# A nanobody against a DUF7709 domain-containing protein

The starting design was a nanobody (VHH) of 113 residues, set against a largely helical surface of a DUF7709 domain-containing protein. All structures and binding changes described here came from computational prediction, and none was observed in an experiment.

Target sequence: MTKVAGLDQLSVINQKVVGEGEVLPQVVLKDGSQVQTGTVATMLHNIELYNVGQRGQIEEELKIAIPTLVKVGLFDLFQVDEWINGTNAGRTFVGLHAKAYLQQKEQENN

Starting nanobody: EVQLVESGGGVVQPGGSLRLSCVASRISSSLDDIAWYRQTPGNQRDWLATILDDGLTVYADSVKGRFTVSRDNAKNTVYLQMNSLRPEDTALYYCRDFNRNYWGQGTLVTVSS

Modelled complex:
């Protein structure tokens, strides 16, 4: 079982999108990776905050989510370059960090 | 708001190099997250490289290894160093502040033998 980077931080961060008392489980995927649920919903929420001008903590929360978003296949469906070339600033921010993460992983596997 | 101005374009032979500059039009304004794009006639703008305020640099696959983006905070300038230029690099080059959606007017790069 391998914890995806940012797991413990996301367990706290992702509570912002659910009601008080709700539990967002951590799950083990079929490949043995452990991920925090609620991460896509939290990304969407934080992109909205980014787009109305929030920075600092919002940027950190978006960056922390990247390994999990990659692991669950978000960027297999939605290509990062399309996010980067778009007009939505928060989506572009996420796309840039996702691309940097993917490029670094390629170098580590070579 | 703040406008961006590109410079450094010109004519160069294949294999040559150019350095493009991106500055804010007002000296008191600081550049933020800056991206470089290029455009050929009849096509959409293509993203090339970004430098974020925190220093992260990210490159399109087509230019990685040949182009380098950098920042000089003392001069409030972002640079795009272009090496090993090829005819297909011929384009109008723009810088953009993607958070504020500011664009420059572009600087022309022509790579021809």
């Amino acid at each position: 079982m391998t914890k995806v980077a940012g797991l413990d931080q996301l367990s706290v961060i992702n509570q912002k999108v659910v009601g008080e008392g709700e539990v967002l489980p951590q799950v083990v995927l079929k490949d043995g990776s452990q991920v925090q649920t609620g991460t896509v919903a939290t990304m969407l929420h934080n992109i909205e905050l980014y787009n109305v001008g929030q920075r600092g903590q919002i940027e950190e929360e978006l960056k922390i989510a990247i390994p999990t978003l990659v692991k669950v296949g978000l960027f297999d469906l939605f290509q990062v370059d399309e996010w980067i070339n778009g007009t939505n600033a928060g989506r572009t921010f996420v796309g840039l960090h996702a691309k940097a993460y993917l490029q670094q992983k390629e170098q580590e596997n070579n | 708001e703040v406008q961006l101005v590109e410079s450094g374009g010109g004519v160069v032979q294949p294999g040559g190099s150019l350095r493009l500059s991106c500055v804010a039009s007002r000296i008191s304004s600081s550049l933020d997250d800056i991206a470089w794009y290029r455009q050929t006639p009849g096509n959409q703008r293509d993203w090339l490289a970004t430098i974020l305020d925190d220093g992260l640099t990210v490159y399109a696959d087509s230019v990685k290894g040949r182009f380098t983006v950098s920042r000089d905070n003392a001069k409030n300038t972002v640079y795009l160093q272009m090496n090993s230029l090829r005819p297909e690099d011929t384009a109008l080059y723009y810088c953009r502040d993607f958070n504020r959606n500011y664009w420059g007017q572009g600087t022309l790069v022509t790579v021809s033998s």

Numbering runs sequentially along each chain, without an antibody scheme. The nanobody's CDR2 lay along one target helix, with Thr50, Leu52, Leu56 and Val58 covering the target's Leu96, His97, Lys99 and Ala100. From the framework, Trp47 rested on target Ile84, Leu96 and Lys99, and Asp61 formed a salt bridge with that lysine. In CDR3, Phe98 met target Thr92 and Leu96, while Asn99 reached target Tyr50 and Arg55.

Each design was made from, and compared with, the best one so far, called the baseline. Replacements always refer to the nanobody.

## The CDR2 and CDR3 loops

The first design put tryptophan in place of Leu52, which touched target His97, and proline in place of Val58, which lay against target Leu96 and Lys99. It was predicted to bind far worse. The nanobody could not be placed reliably, leaving no contacts to interpret. The added bulk or proline's backbone constraint could have been responsible.

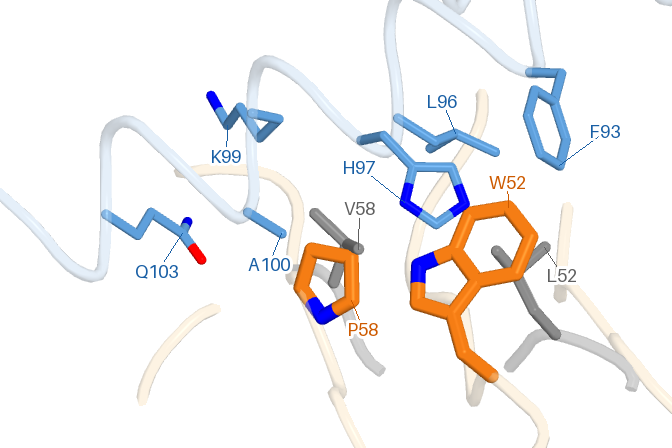
Tryptophan 52 and proline 58 near target Leu96, His97 and Lys99, with old side chains in gray, new ones in orange and target residues in blue. Dashes in these pictures mark polar contacts in a single prediction; only those that persist from model to model count as bonds in the text.

Serine came next, in place of Asn99, which hydrogen-bonded to target Tyr50 and Arg55. The replacement was predicted to be deleterious. Only a backbone hydrogen bond to Arg55 remained there, and the nanobody's Asp33 came close to the like-charged target Glu59. Both changes may have cost something.

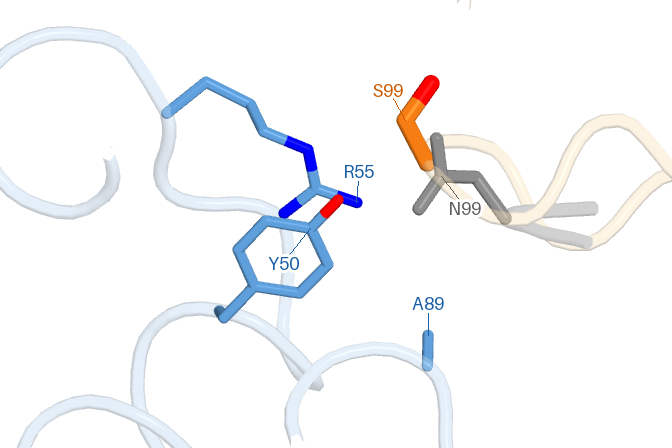
Serine in place of Asn99, with target Tyr50, Arg55 and Ala89.

Leucine in place of Asp54, which grazed target Lys63, was combined with proline in place of Leu56, which covered target His97 and Ala100. This was a much poorer predicted binder, and its position on the target was uncertain. Proline may have distorted the CDR2 turn, though the two effects could not be separated.

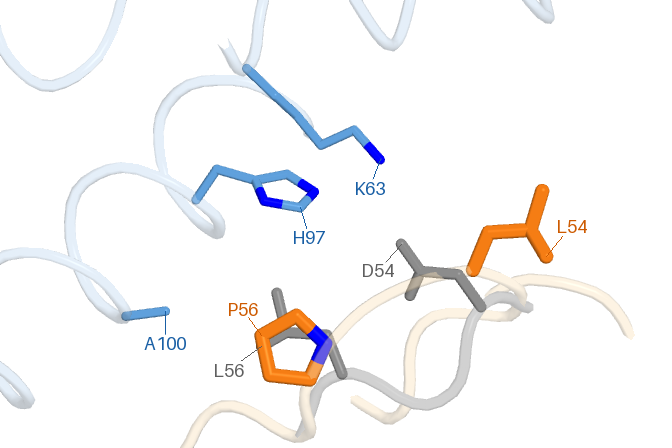
Leucine 54 and proline 56, overlaid on the earlier pose, with target Lys63, His97 and Ala100.

In CDR3, serine was tried in place of Arg96, which only brushed target Gly86 and Thr87. The design was predicted to bind better and became the baseline. Serine made no lasting contact, while in CDR2 Val58 gained target Ala100 and Leu56 lost target His97. Removing a long, charged side chain that did little may have let the surfaces settle together.

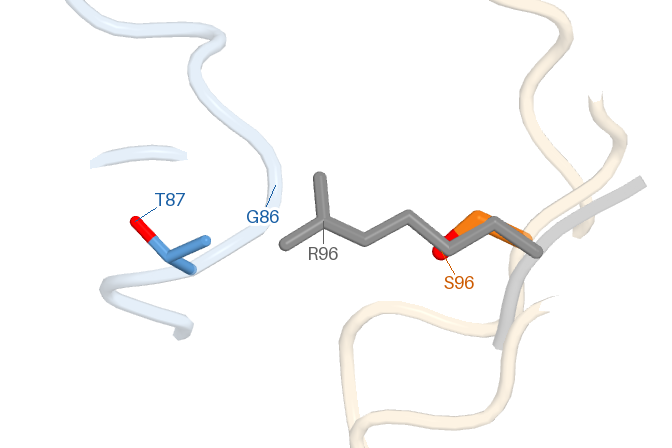
Serine in place of Arg96, with target Gly86 and Thr87.

Another design had tyrosine in place of Leu56, then resting on target Ala100, and leucine in place of Asn99, the partner of target Tyr50 and Arg55. The pair was predicted to destabilize the complex. Tyrosine added contacts with target Gln103 and Gln104, while leucine turned toward target Ala89, Thr92 and Phe93. These gains apparently did not repay the losses, which included Asn99's hydrogen bonds and Phe98's contacts with target Ala89 and Leu96.

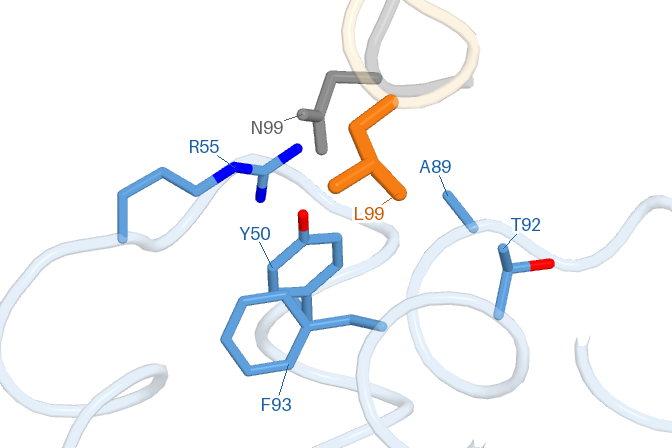
Leucine in place of Asn99, with target Tyr50, Arg55, Ala89, Thr92 and Phe93.

Leucine in place of Asn99 was also paired with isoleucine in place of Thr50, which sat against target Leu96. Predicted binding was far worse, and no dependable arrangement emerged. Leucine's side chain could not supply the hydrogen bonds, and isoleucine may have crowded the center of the interface.

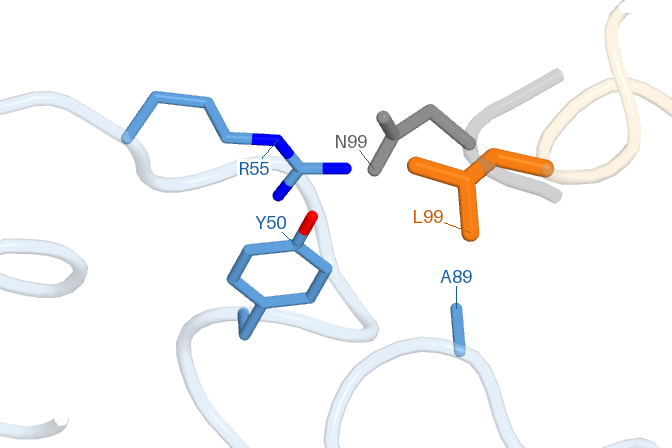
Leucine in place of Asn99, with target Tyr50, Arg55 and Ala89.

## CDR2 along the target helix

Isoleucine in place of Leu52 changed only the branching of the side chain that touched target His97. It was predicted to be beneficial and was carried forward. Isoleucine reached both Leu96 and His97 of the target, and the nanobody's Asp53 and Lys64 formed salt bridges with target Lys63 and Glu106, respectively. Branching nearer the backbone probably suited the helix surface, outweighing a new approach between the nanobody's Asp61 and the like-charged target Asp81.

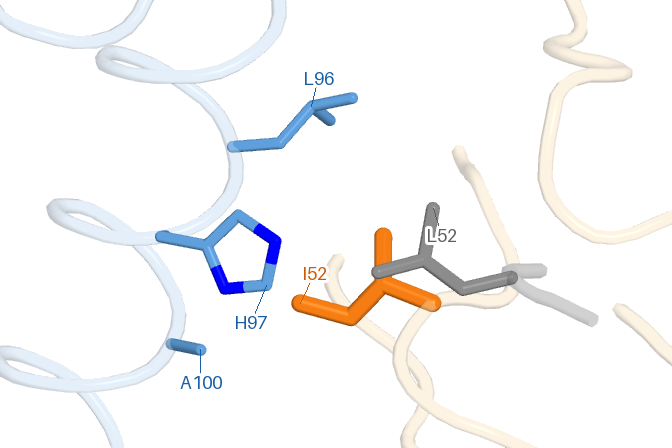
Isoleucine in place of Leu52, with target Leu96, His97 and Ala100.

Phenylalanine in place of that Ile52 came with asparagine in place of Thr57, which had scant contact with target Gln103. The result was a much poorer predicted binder. The ring still touched target Leu96 and His97, but asparagine found no regular partner and the Asp53 salt bridge disappeared. The larger ring may have shifted the loop, although it was not tested alone.

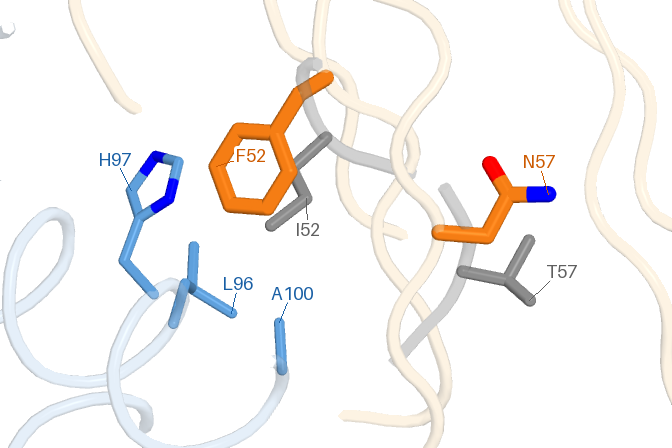
Phenylalanine 52 and asparagine 57, with target Leu96, His97 and Ala100.

Isoleucine in place of Val58 added one carbon to a side chain lying against target Lys99 and Ala100. This design was predicted to bind far worse. The new residue exchanged Ala100 for target Leu96, Ile52 lost its own contact with Leu96, and the Asp53 and Lys64 salt bridges broke. The site seemed to have little spare room.

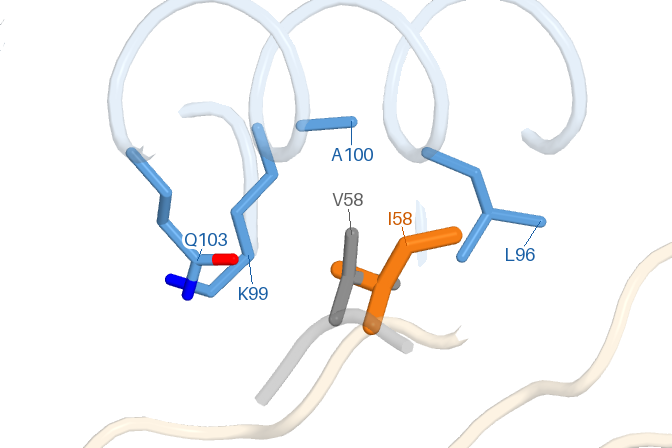
Isoleucine in place of Val58, with target Leu96, Lys99, Ala100 and Gln103.

Proline was then put in place of Ile52, over target Leu96 and His97. The replacement was predicted to be strongly deleterious, and the complex could not be modelled with confidence. Proline restricts the backbone and lacks an amide hydrogen, so it may have disrupted the shape of CDR2.

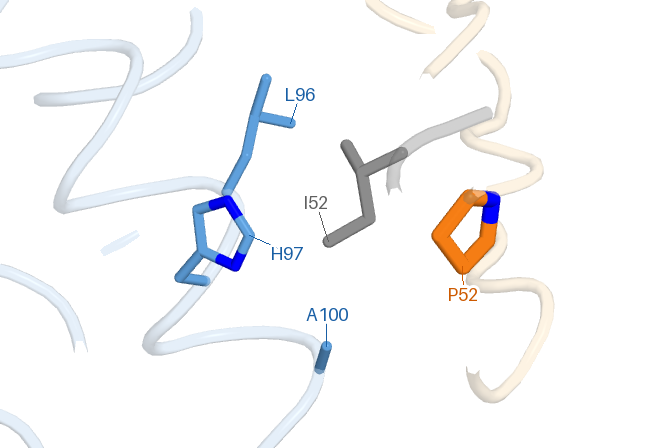
Proline in place of Ile52, with target Leu96, His97 and Ala100.

Tryptophan in place of Ile52 offered the same two target residues a broad aromatic surface. It was predicted to destabilize the complex greatly. The ring kept both contacts and added target Ala100, but framework Tyr37 lost target Asn85 and Gly86, and Trp47 lost target Asp81. Its bulk may have forced a less favorable seating.

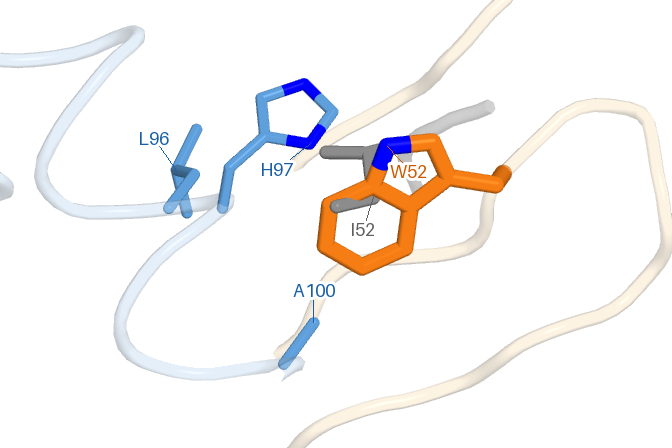
Tryptophan in place of Ile52, with target Leu96, His97 and Ala100.

## CDR2 and its surroundings

Alanine in place of Tyr59, whose backbone hydrogen-bonded to target Gln103, accompanied histidine in place of Asn101, a CDR3 residue skimming target Gly86 and Thr87. The design was predicted to bind worse. The hydrogen bond vanished, and histidine made no persistent contact. Since alanine has the same backbone groups, the tyrosine ring may have helped position them.

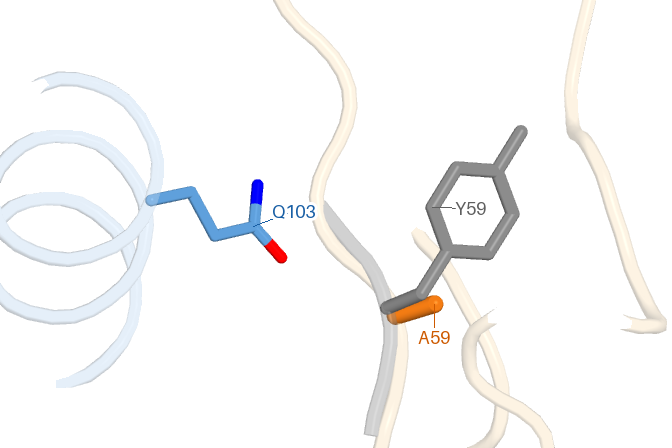
Alanine in place of Tyr59, with target Gln103.

One design combined tryptophan in place of Asp53, the salt-bridge partner of target Lys63, with alanine in place of Val58, beside target Lys99 and Ala100. It was a far poorer predicted binder, with no trustworthy placement. Losing a charge pair and a snug hydrophobic contact together was a plausible cause.

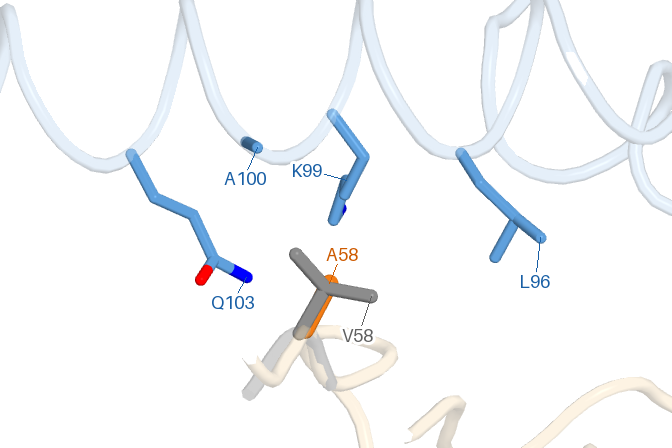
Alanine in place of Val58, overlaid on the earlier pose, with target Leu96, Lys99, Ala100 and Gln103.

Threonine in place of Ile52 kept the branched shape facing target Leu96 and His97 in a smaller, polar form. Binding was predicted to be worse. Threonine held neither contact, and the Asp53 and Lys64 salt bridges were lost. Branching alone seemed insufficient without hydrophobic reach.

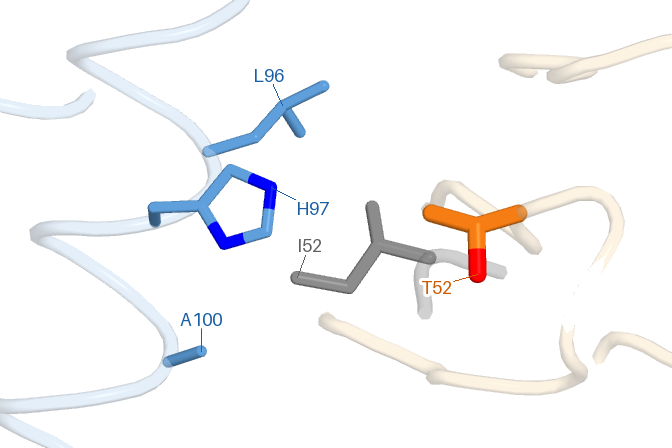
Threonine in place of Ile52, with target Leu96, His97 and Ala100.

Glutamate in place of Thr50 brought a charge to the position against target Leu96. The change was predicted to be deleterious. Glutamate kept that contact but gained no salt bridge, and Tyr37 lost target Asn85 and Gly86. Confining a carboxylate beside a leucine was probably costly.

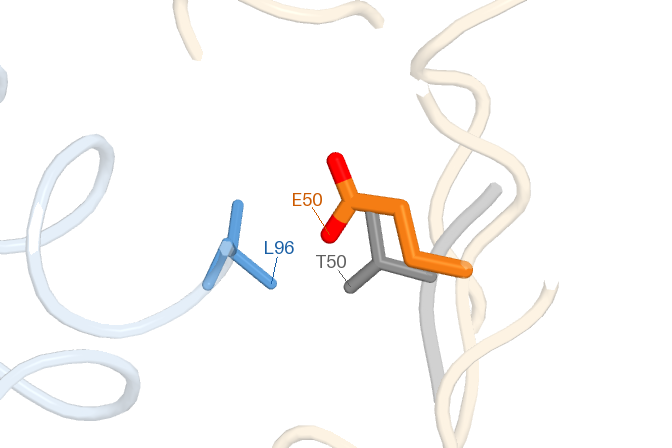
Glutamate in place of Thr50, with target Leu96.

## CDR3 and neighboring CDR1

Aspartate in place of Asn99 altered the residue hydrogen-bonded to target Tyr50 and Arg55. It was predicted to be neutral and was not kept. A salt bridge to Arg55 took over from the hydrogen bonds, apparently an even trade.

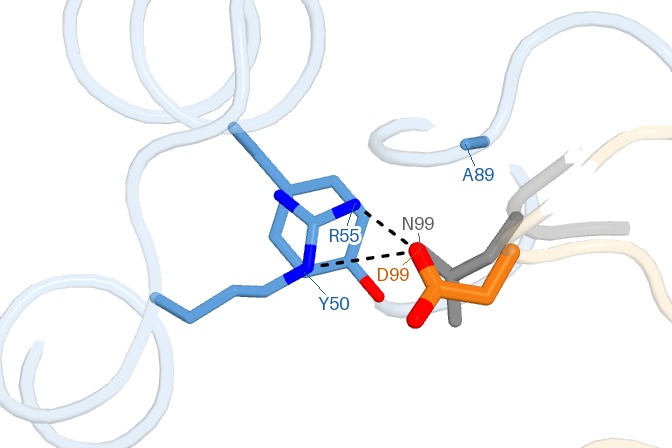
Aspartate in place of Asn99, with target Tyr50, Arg55 and Ala89.

Tyrosine in place of Asp33, a CDR1 residue with no consistent target contact, was joined by serine in place of Asn99, beside target Tyr50 and Arg55. The pair was predicted to stabilize the complex, making this the new baseline. Tyrosine lay against target Phe93 and His97 and hydrogen-bonded to the histidine. Serine touched Tyr50 and made a backbone hydrogen bond to Arg55. Serine alone had been unfavorable in the starting design, which pointed toward the aromatic contacts as the benefit, but tyrosine was never tested separately.

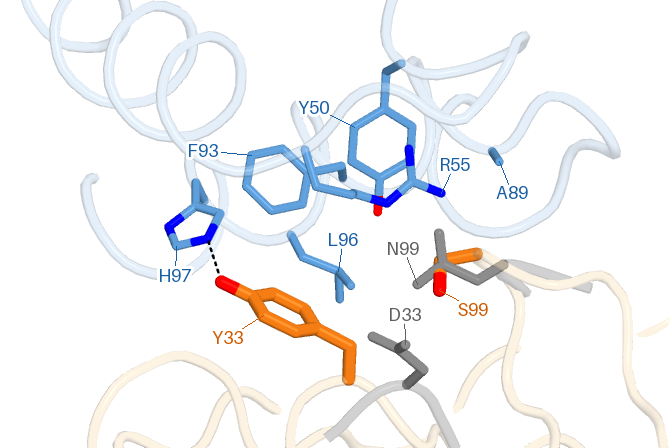
Tyrosine 33 and serine 99, with target Tyr50, Arg55, Phe93 and His97.

Leucine in place of Val58, next to target Lys99 and Ala100, was combined with aspartate in place of Phe98, which spanned target Ala89, Thr92, Phe93 and Leu96. This design was predicted to bind much worse, and its orientation was unresolved. Crowding at position 58 or a charge on that mostly nonpolar patch could have explained it.

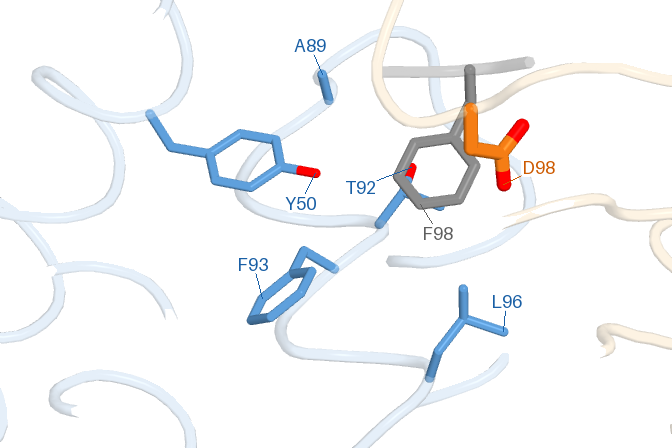
Aspartate in place of Phe98, overlaid on the earlier pose, with target Ala89, Thr92, Phe93 and Leu96.

Glycine in place of Phe98 removed the side chain from the same patch. The design was a poorer predicted binder. Position 98 no longer engaged the target, and Ser99 lost its contacts too, suggesting that the ring both covered the patch and steadied CDR3.

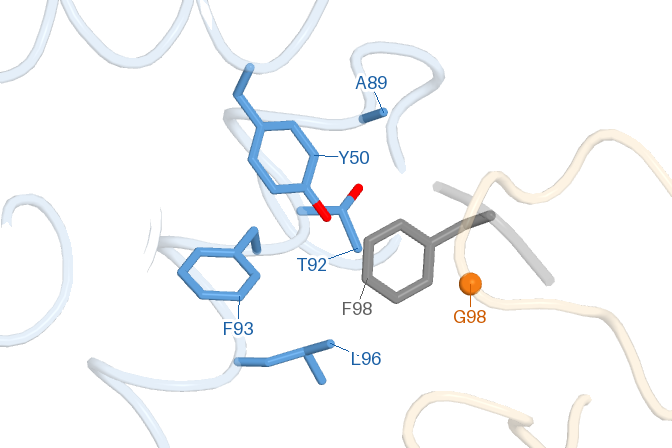
Glycine in place of Phe98, with target Tyr50, Ala89, Thr92, Phe93 and Leu96.

## The whole interface

The best design had tyrosine in place of Asp33, isoleucine in place of Leu52, and serine in place of both Arg96 and Asn99. It was predicted to bind far better than the start, with a confidently modelled interface.

Final nanobody: EVQLVESGGGVVQPGGSLRLSCVASRISSSLDYIAWYRQTPGNQRDWLATIIDDGLTVYADSVKGRFTVSRDNAKNTVYLQMNSLRPEDTALYYCSDFSRNYWGQGTLVTVSS

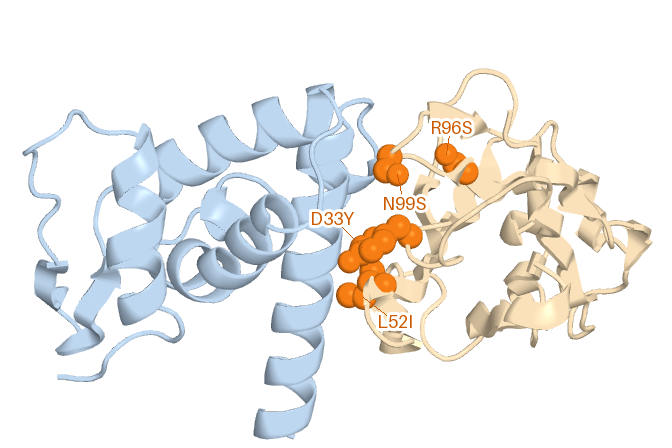
The final complex, with the target in pale blue, the nanobody in pale orange and the replaced side chains as orange spheres.

The predictions favored close, mainly hydrophobic coverage of the target helix running through Phe93, Leu96, His97 and Ala100. On the nanobody, that meant aromatic rings at 33, 47 and 98, a small uncharged residue at 50, isoleucine at 52 and valine at 58. Around this core, the favored design paired Asp53 with target Lys63 and Asp61 with target Lys99, and kept Tyr59's backbone bond to target Gln103. It also had small serine at 96 and a short polar residue at 99, facing target Tyr50 and Arg55.

The predictions argued against proline in CDR2, aromatic or polar residues at 52, enlarging 58, a charge at 50 and removing the ring at 98. At the crowded center, a side chain that fitted without displacing its neighbors fared better than one that simply touched more of the target.